Biochemist: A phenylalanine sits amid arginines and lysines at this site on ribosomal protein eL31 from Methanosarcinales.

The target's sequence is MVEAGEEHVYIIPLRGVKFVPRWLRSKRAVKEVFKFLEQHTKTDKTQIRLDTAISEKIWERGSQKPPSKIRIRTMKFEDGMLEAELASE

Our 93-residue minibinder starts as PEYVNYKGYNILLYEEDGKIKAYLELEENYIYVSLDGDDVVLAVVNDDTGNWDEYTFPLGEYRNVEYSDSVSDLDIELSIAMIDLAMEYRRRQ

Folding the sequences together gives this model.
Amino acid sequence: MVEAGEEHVYIIPLRGVKFVPRWLRSKRAVKEVFKFLEQHTKTDKTQIRLDTAISEKIWERGSQKPPSKIRIRTMKFEDGMLEAELASE
Amino acid sequence: PEYVNYKGYNILLYEEDGKIKAYLELEENYIYVSLDGDDVVLAVVNDDTGNWDEYTFPLGEYRNVEYSDSVSDLDIELSIAMIDLAMEYRRRQ
């Protein structure tokens, strides 16, 4: 469980998309990010807000070439909302 | 590429990298089949964890695979149906 006010950085592997039809991979990768965060932060999908930079990074090379992993920083707020943004290397 | 309905499941059949493949998205996982000549590559991928069970076996043995306990009876049934559909699709190509 992630406490309110806590900041966490996750490196989310996206390698499972190799089993997804090539043209659907980036769409699937975004869904994988949500699923990972739901599990690791115990926050329902409806309370997770992904900053647009995350999807932009995943889609940057088109539908077929998502990154093999993505680095994401999260902050959980007192109302239970989790905000996620792209973390720089 | 072609969608085929099997018991309400919308299975995608397609060709990629010279191999006939099948893909099915489920509520909590997805199933991937690739026909690699006379072998089958089967993956059951868990959406929540990103982990997967991966199997490679001769096509003639596809009904005799030993699955991990994490693979449900429904996933097994769907995998077999997907392999059957993939073989039929390959014959039509």
């Amino acid at each position: 469980m992630v406490e309110a006010g806590e900041e966490h950085v996750y490196i989310i592997p996206l390698r499972g998309v190799k089993f997804v039809p090539r043209w659907l991979r980036s769409k699937r990768a975004v869904k994988e990010v949500f699923k990972f965060l739901e599990q690791h932060t115990k926050t329902d999908k409806t309370q997770i807000r992904l900053d647009t930079a995350i999807s932009e990074k995943i889609w940057e090379r088109g539908s077929q070439k998502p990154p093999s992993k993505i680095r994401i920083r999260t902050m959980k707020f007192e109302d239970g909302m989790l905000e996620a943004e792209l973390a720089s290397e | 590429p072609e969608y085929v309905n099997y018991k309400g499941y919308n299975i995608l059949l397609y060709e990629e990298d010279g191999k006939i493949k099948a893909y099915l998205e489920l509520e909590e996982n997805y199933i991937y089949v690739s026909l690699d000549g006379d072998d089958v590559v089967l993956a059951v991928v868990n959406d929540d964890t990103g982990n997967w069970d991966e199997y490679t076996f001769p096509l003639g043995e596809y009904r005799n695979v030993e699955y991990s306990d994490s693979v449900s009876d429904l996933d097994i049934e769907l995998s077999i149906a997907m392999i059957d559909l993939a073989m039929e699709y390959r014959r039509r190509q």

How do they meet?

Structural biologist: The binder's strands cover that phenylalanine, target F19, while its acidic side chains meet the surrounding positive charges. All structures and outcomes here are computed, with no experiment behind them. We compare each variant with the parent, meaning the best design so far.

Biochemist: Do the swaps Y23W and E54D leave binding intact?

Structural biologist: No, predicted binding is impaired. The new tryptophan keeps target V20 and P21, adding L24 and a hydrogen bond to F19's backbone. But the shorter binder D54 hardly reaches F19, and binder W52 leaves target G16 and K18. Those losses may outweigh the gains.

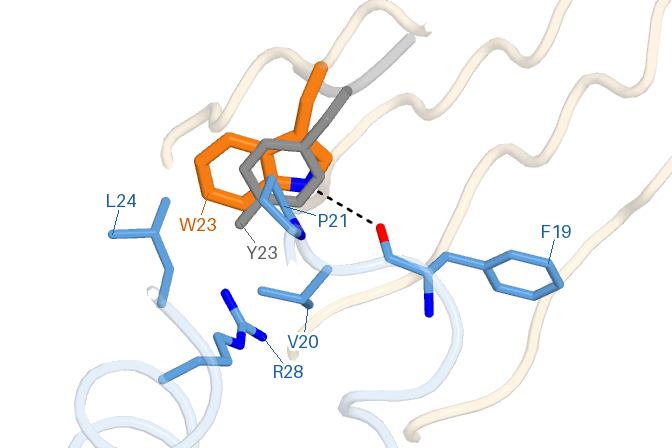
Y23W, with the old side chain gray and the new one orange, beside target F19, V20, P21 and L24 in blue. Here and below, any dashes link polar atoms that lie close in one sampled model; the text goes by what most predictions agree on, which may be fewer bonds.

Biochemist: Is D48T with T49F an improvement or a regression?

Structural biologist: A large predicted improvement, and our new parent. In this binder loop, D48 formed a salt bridge with target K35. T48 instead nestles against target L14, G16, V17 and E32, making backbone-to-backbone hydrogen bonds with R15 and G16. Binder T49 only grazed target Q39, whereas F49 meets P13, E32, K35 and F36. The loop seems better seated, though neither swap can take sole credit.

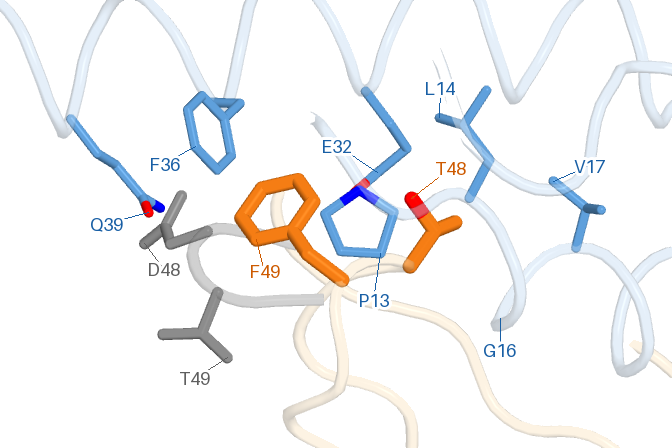
D48T and T49F near target P13, G16, E32 and F36, with the old binder laid onto the new pose.

Biochemist: E28H with F49M: keep or toss?

Structural biologist: Either; predicted binding is about the same, so the parent stays. Binder H28 loses a backbone hydrogen bond to target K35, but binder E27 gains one. The methionine merely brushes target P13 and H40, suggesting that the phenylalanine's broad packing is dispensable.

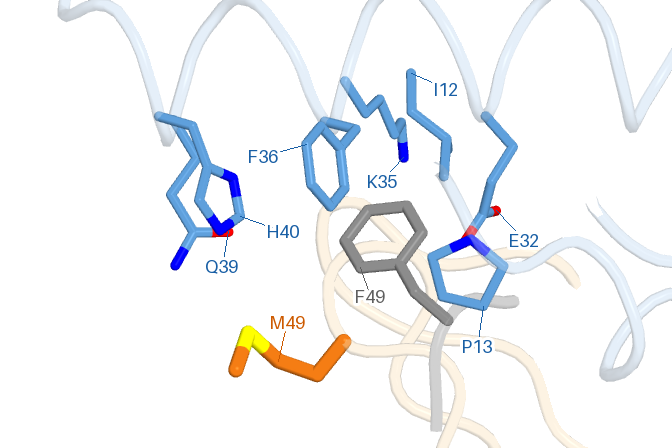
F49M beside target P13, F36 and H40.

Biochemist: Does binding survive Y14F and E54K?

Structural biologist: Yes, essentially untouched in the model, and the parent stays. Binder F14 lies against target P21 and W23 without the hydroxyl, and binder K54 still contacts target F19 despite the reversed charge. Both contacts probably rely on the side chains' carbon atoms.

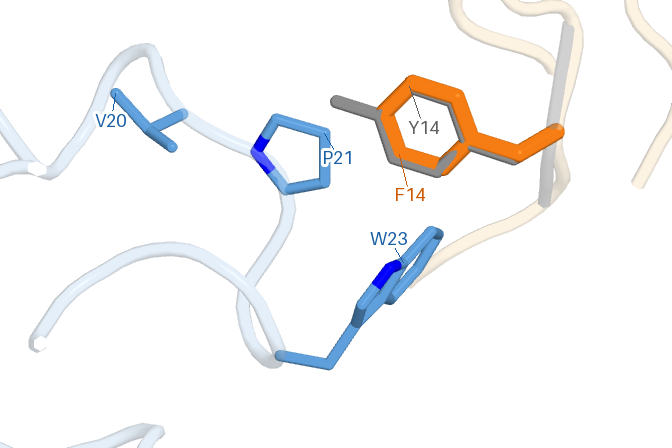
Y14F beside target V20, P21 and W23.

Biochemist: Is E16D with Y23A a step forward or back?

Structural biologist: A long step back in predicted binding. Binder D16 pairs with target R22's charge but loses the glutamate's hydrogen bond to that residue's backbone and its salt bridge to R25. The alanine gives up the tyrosine's packing on target V20 and P21 and its hydrogen bond to R28. Both replacements may simply be too short.

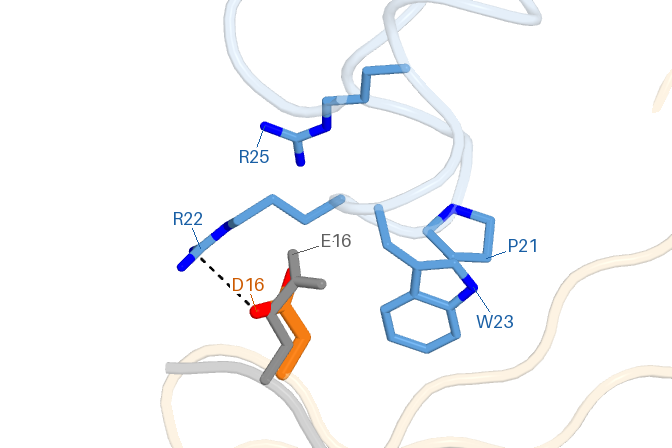
E16D beside target R22 and R25.

Biochemist: Keep or toss Y14F, D47P and F49L together?

Structural biologist: Toss; predicted binding worsens. Binder F14 retains its partners, but P47 shifts the packing from target K35 to E32, and the leucine finds no lasting contact. Proline also restricts the backbone, which could disturb the adjoining loop.

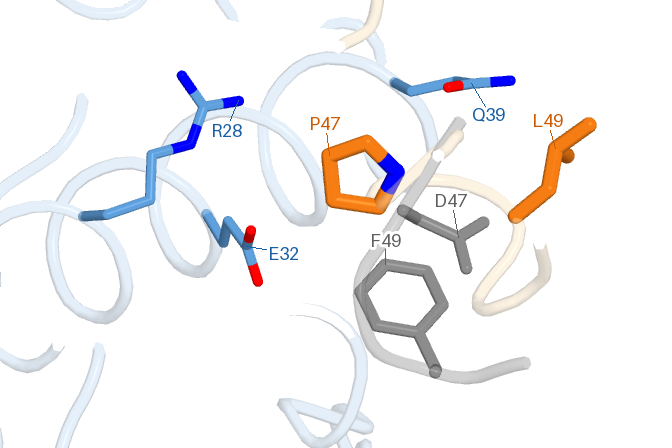
F49L and D47P near target R28, E32 and Q39, with the old binder laid onto the new pose.

Biochemist: Do D17N and F49M preserve binding?

Structural biologist: No, it is predicted to weaken. The neutral asparagine loses the salt bridge to target R22. The methionine keeps target P13 and F36 and gains a backbone hydrogen bond to R15, but leaves E32 and K35. Since F49M was tolerated alongside E28H, I suspect the missing charge.

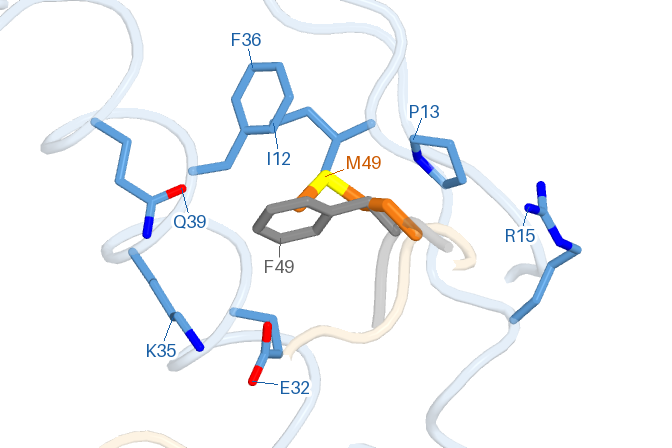
F49M beside target P13, R15 and F36.

Biochemist: Are D17V and Y30Q a gain or a loss?

Structural biologist: A large predicted loss. Valine likewise forfeits the bridge to target R22. Binder Y30 rested against target F19, V20 and R28 and hydrogen-bonded to G16's backbone; glutamine offers just a hydrogen bond to R28. That probably leaves a hydrophobic patch poorly covered.

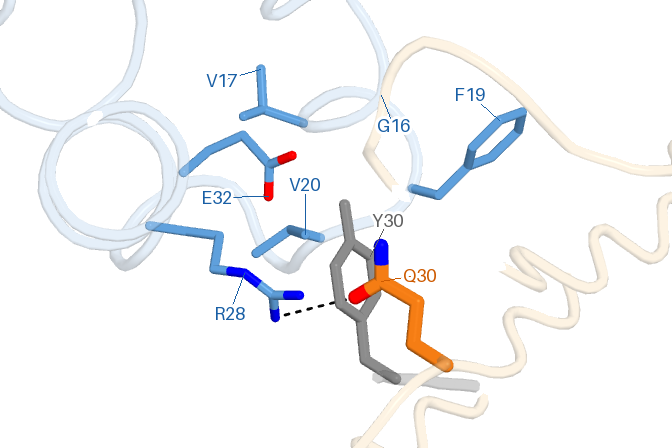
Y30Q beside target G16, F19, V20 and R28.

Biochemist: Y23F, Y30R and F49T: worth keeping?

Structural biologist: No, modelled binding falls sharply. Binder F23 keeps its packing but cannot hydrogen-bond to target R28. Binder R30 bonds to the target backbone and pairs with E32, yet stops packing on F19 and brings positive charge close to R28. Binder T49 has no stable partner. The new polar contacts apparently cannot compensate.

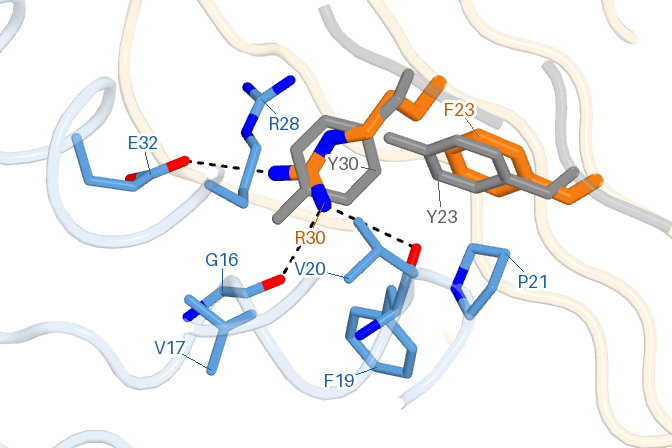
Y30R and Y23F beside target F19, V20, R28 and E32.

Biochemist: Is binding intact after T48D, F49T and W52F?

Structural biologist: No, it is predicted to be far weaker. The binder loop reverts to its starting sequence, trading its close fit and backbone bonds for the old salt bridge to target K35. Binder F52 keeps target F19 but loses R15 and G16. Undoing the loop's earlier gain plausibly explains much of this.

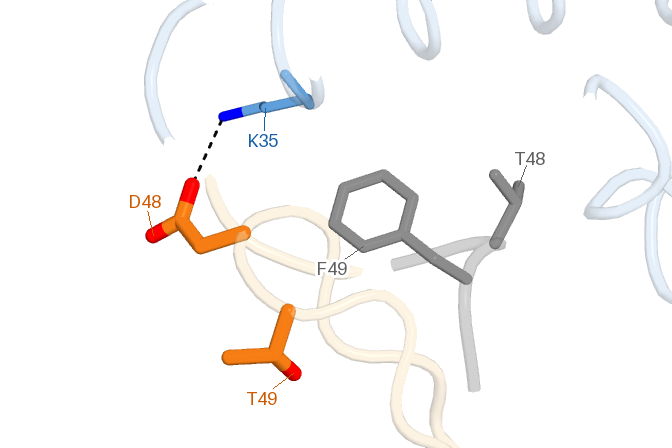
T48D and F49T near target K35, with the old binder laid onto the new pose.

Biochemist: Is T48W with E54F an improvement or a regression?

Structural biologist: A severe regression, by prediction. The tryptophan abandons the threonine's contacts around target G16 and leans on K35, while binder F49 loses target E32 and K35. Binder F54 still meets target F19. Tryptophan is probably too bulky for the threonine's niche.

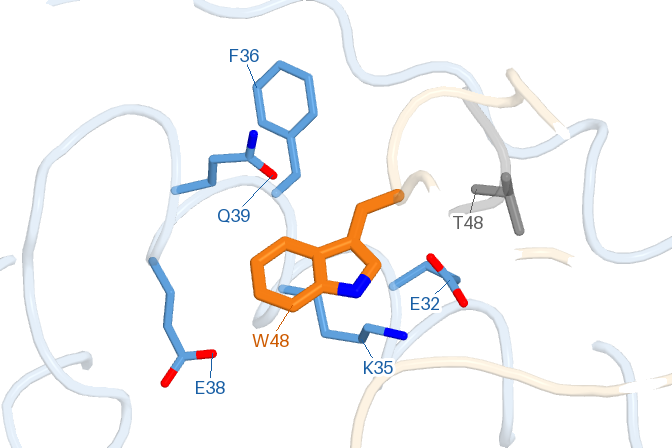
T48W near target E32, K35 and F36, with the old binder laid onto the new pose.

Biochemist: L12M, Y30F and F49A: keep or toss?

Structural biologist: Keep; predicted binding improves, and this becomes the parent. Binder M12 retains target P21 and W23. Binder F30 loses the hydrogen bond to target G16 but still covers F19, V20 and R28, and the small alanine still reaches target P13 and F36. Elsewhere, binder P1 meets target W23, and binder T48 adds a hydrogen bond to target E32. Those additions may help, but no single swap is isolated.

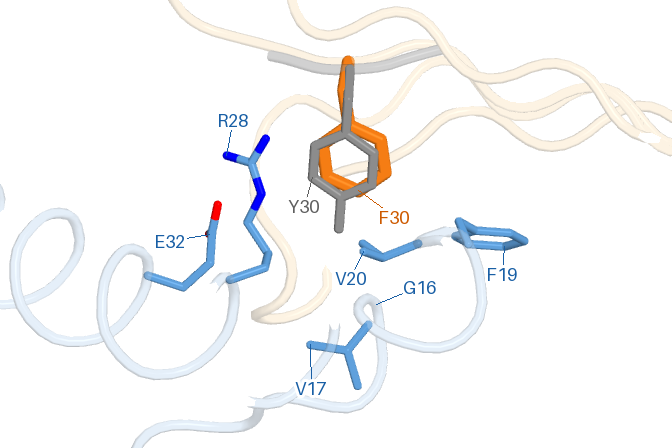
Y30F beside target G16, F19, V20 and R28.

Biochemist: Does binding hold up with D17A, E25D and G50N?

Structural biologist: No, the prediction is much worse. The alanine loses the bridge to target R22, although binder D25 keeps those to target R28 and K31. Binder N50 newly touches target P13, while binder T48 loses target L14 and its backbone bond to R15. Both the lost charge and the loss of glycine's flexibility could contribute.

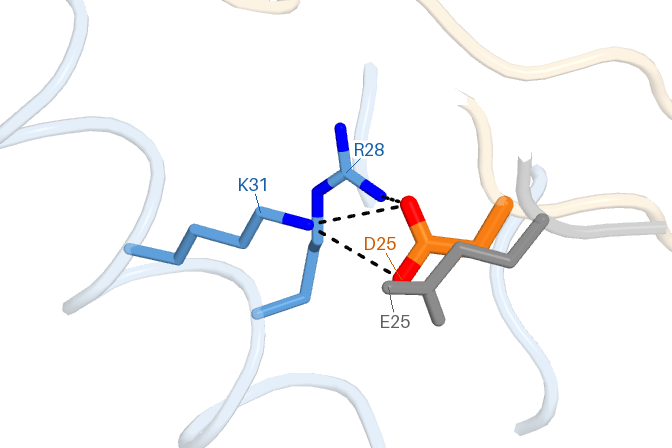
E25D beside target R28 and K31.

Biochemist: Is T48D with W52Y better or worse than the parent?

Structural biologist: Far worse in the model. Binder Y52 keeps target G16 and F19, but the aspartate loses the threonine's whole network and only skims target Q39. A carboxylate is probably unwelcome in a snug space beside target E32.

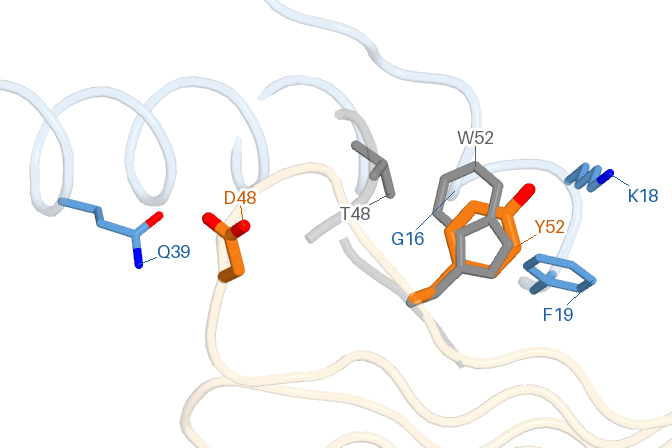
T48D and W52Y near target G16, F19 and Q39, with the old binder laid onto the new pose.

Biochemist: Would you keep M12I, E16T and W52F?

Structural biologist: I would toss them; expected binding drops steeply. The isoleucine slips off target P21 and scarcely reaches W23, the threonine loses target R22 and R25, and the phenylalanine loses target G16. With several regions loosening together, I cannot apportion blame.

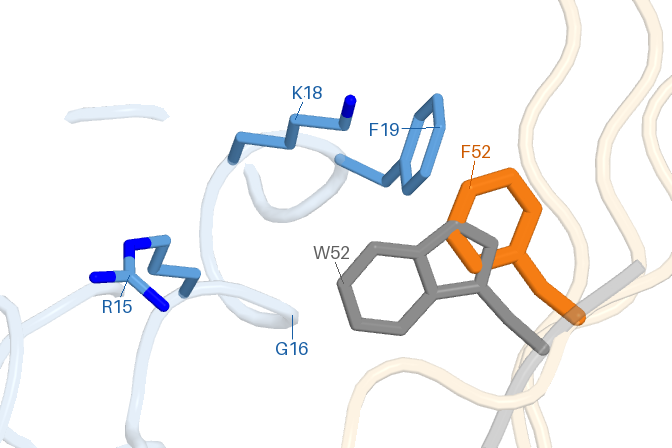
W52F beside target R15, G16, K18 and F19.

Biochemist: Do Y23W and W52H leave binding intact?

Structural biologist: No, they greatly impair predicted binding. The new tryptophan again reaches target L24 and F19's backbone, but sacrifices the tyrosine's hydrogen bond to R28. The histidine keeps target F19 and loses G16. Backbone hydrogen bonds from binder E28 and N46 to target K35 also vanish, suggesting a wider shift in fit.

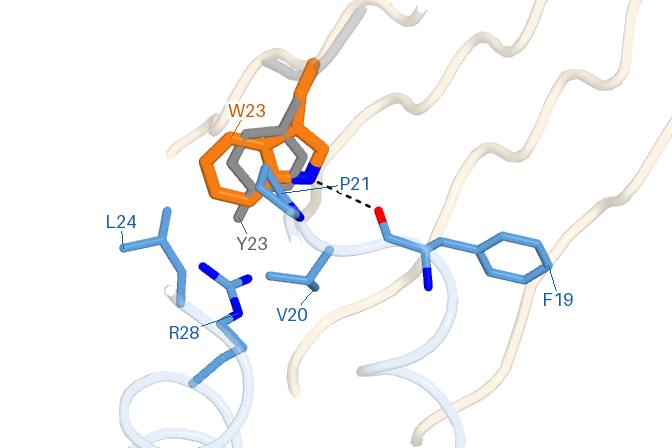
Y23W beside target F19, L24 and R28.

Biochemist: Is M12L with W52Y an advance or a setback?

Structural biologist: A major predicted setback. The leucine still meets target P21 and W23, and the tyrosine target G16 and F19. Binder P1, V45 and N46 lose contacts with target W23, F19 and K35, respectively, but the contacts don't readily explain so large a drop.

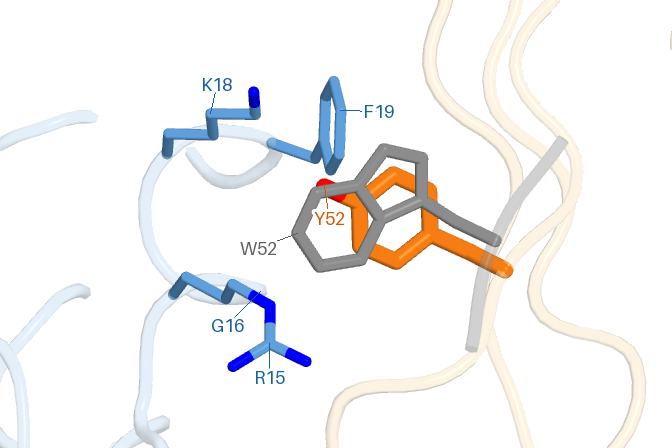
W52Y beside target G16, K18 and F19.

Biochemist: E25K with Y32F: keep or toss?

Structural biologist: Toss; computed binding is much poorer. Binder F32 stays against target F19, but the lysine replaces salt bridges to target R28 and K31 with a like charge near K31. Charge reversal is the likelier cause, even though binder D47 picks up bridges to both.

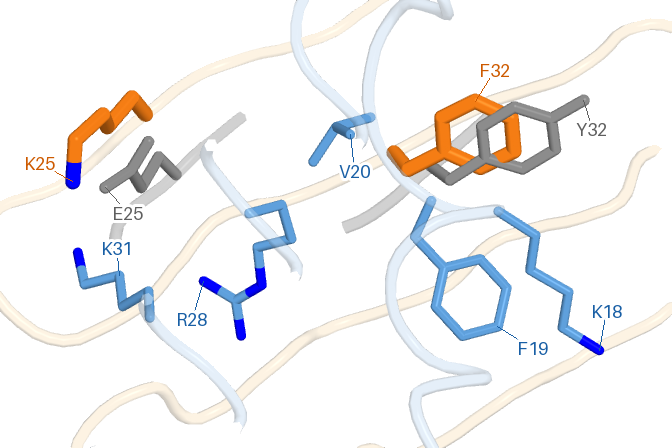
Y32F and E25K beside target F19, R28 and K31.

Biochemist: Which design comes out best overall?

Structural biologist: The one carrying L12M, Y30F, D48T and T49A relative to the start. Its predicted binding is far better, and its interface is confidently modelled.

Its sequence is PEYVNYKGYNIMLYEEDGKIKAYLELEENFIYVSLDGDDVVLAVVNDTAGNWDEYTFPLGEYRNVEYSDSVSDLDIELSIAMIDLAMEYRRRQ

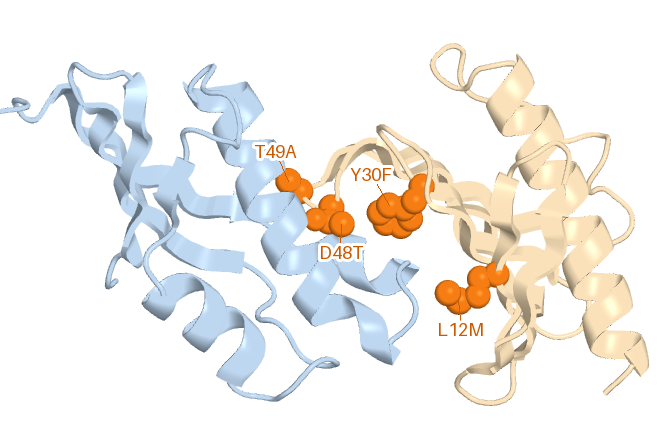
The final complex, with the target pale blue, the binder pale orange and side chains that differ from the start as orange spheres.

Biochemist: So what does this target want from a binder?

Structural biologist: The predictions favor a hydrophobic cradle for target F19, built from binder F30, Y32, A43, V45 and W52. Next to it, binder M12, Y14 and Y23 cover the target's V20, P21 and W23 patch. Acidic side chains complement the positive charges: binder E16 and D17 at target R22, E16 also at target R25, and binder E25 at target R28 and K31. In the binder loop, they favor a small, neutral threonine at 48, with backbone bonds to target R15 and G16. Binder position 49 can be as small as alanine, and phenylalanine at 14 with lysine at 54 is tolerated.

They disfavor variants that remove those acidic partners, put aspartate or tryptophan at binder 48, lose the ring at 30, or replace Y23 or W52, even with other aromatics. Since those swaps all come in combinations, each individual preference remains an inference.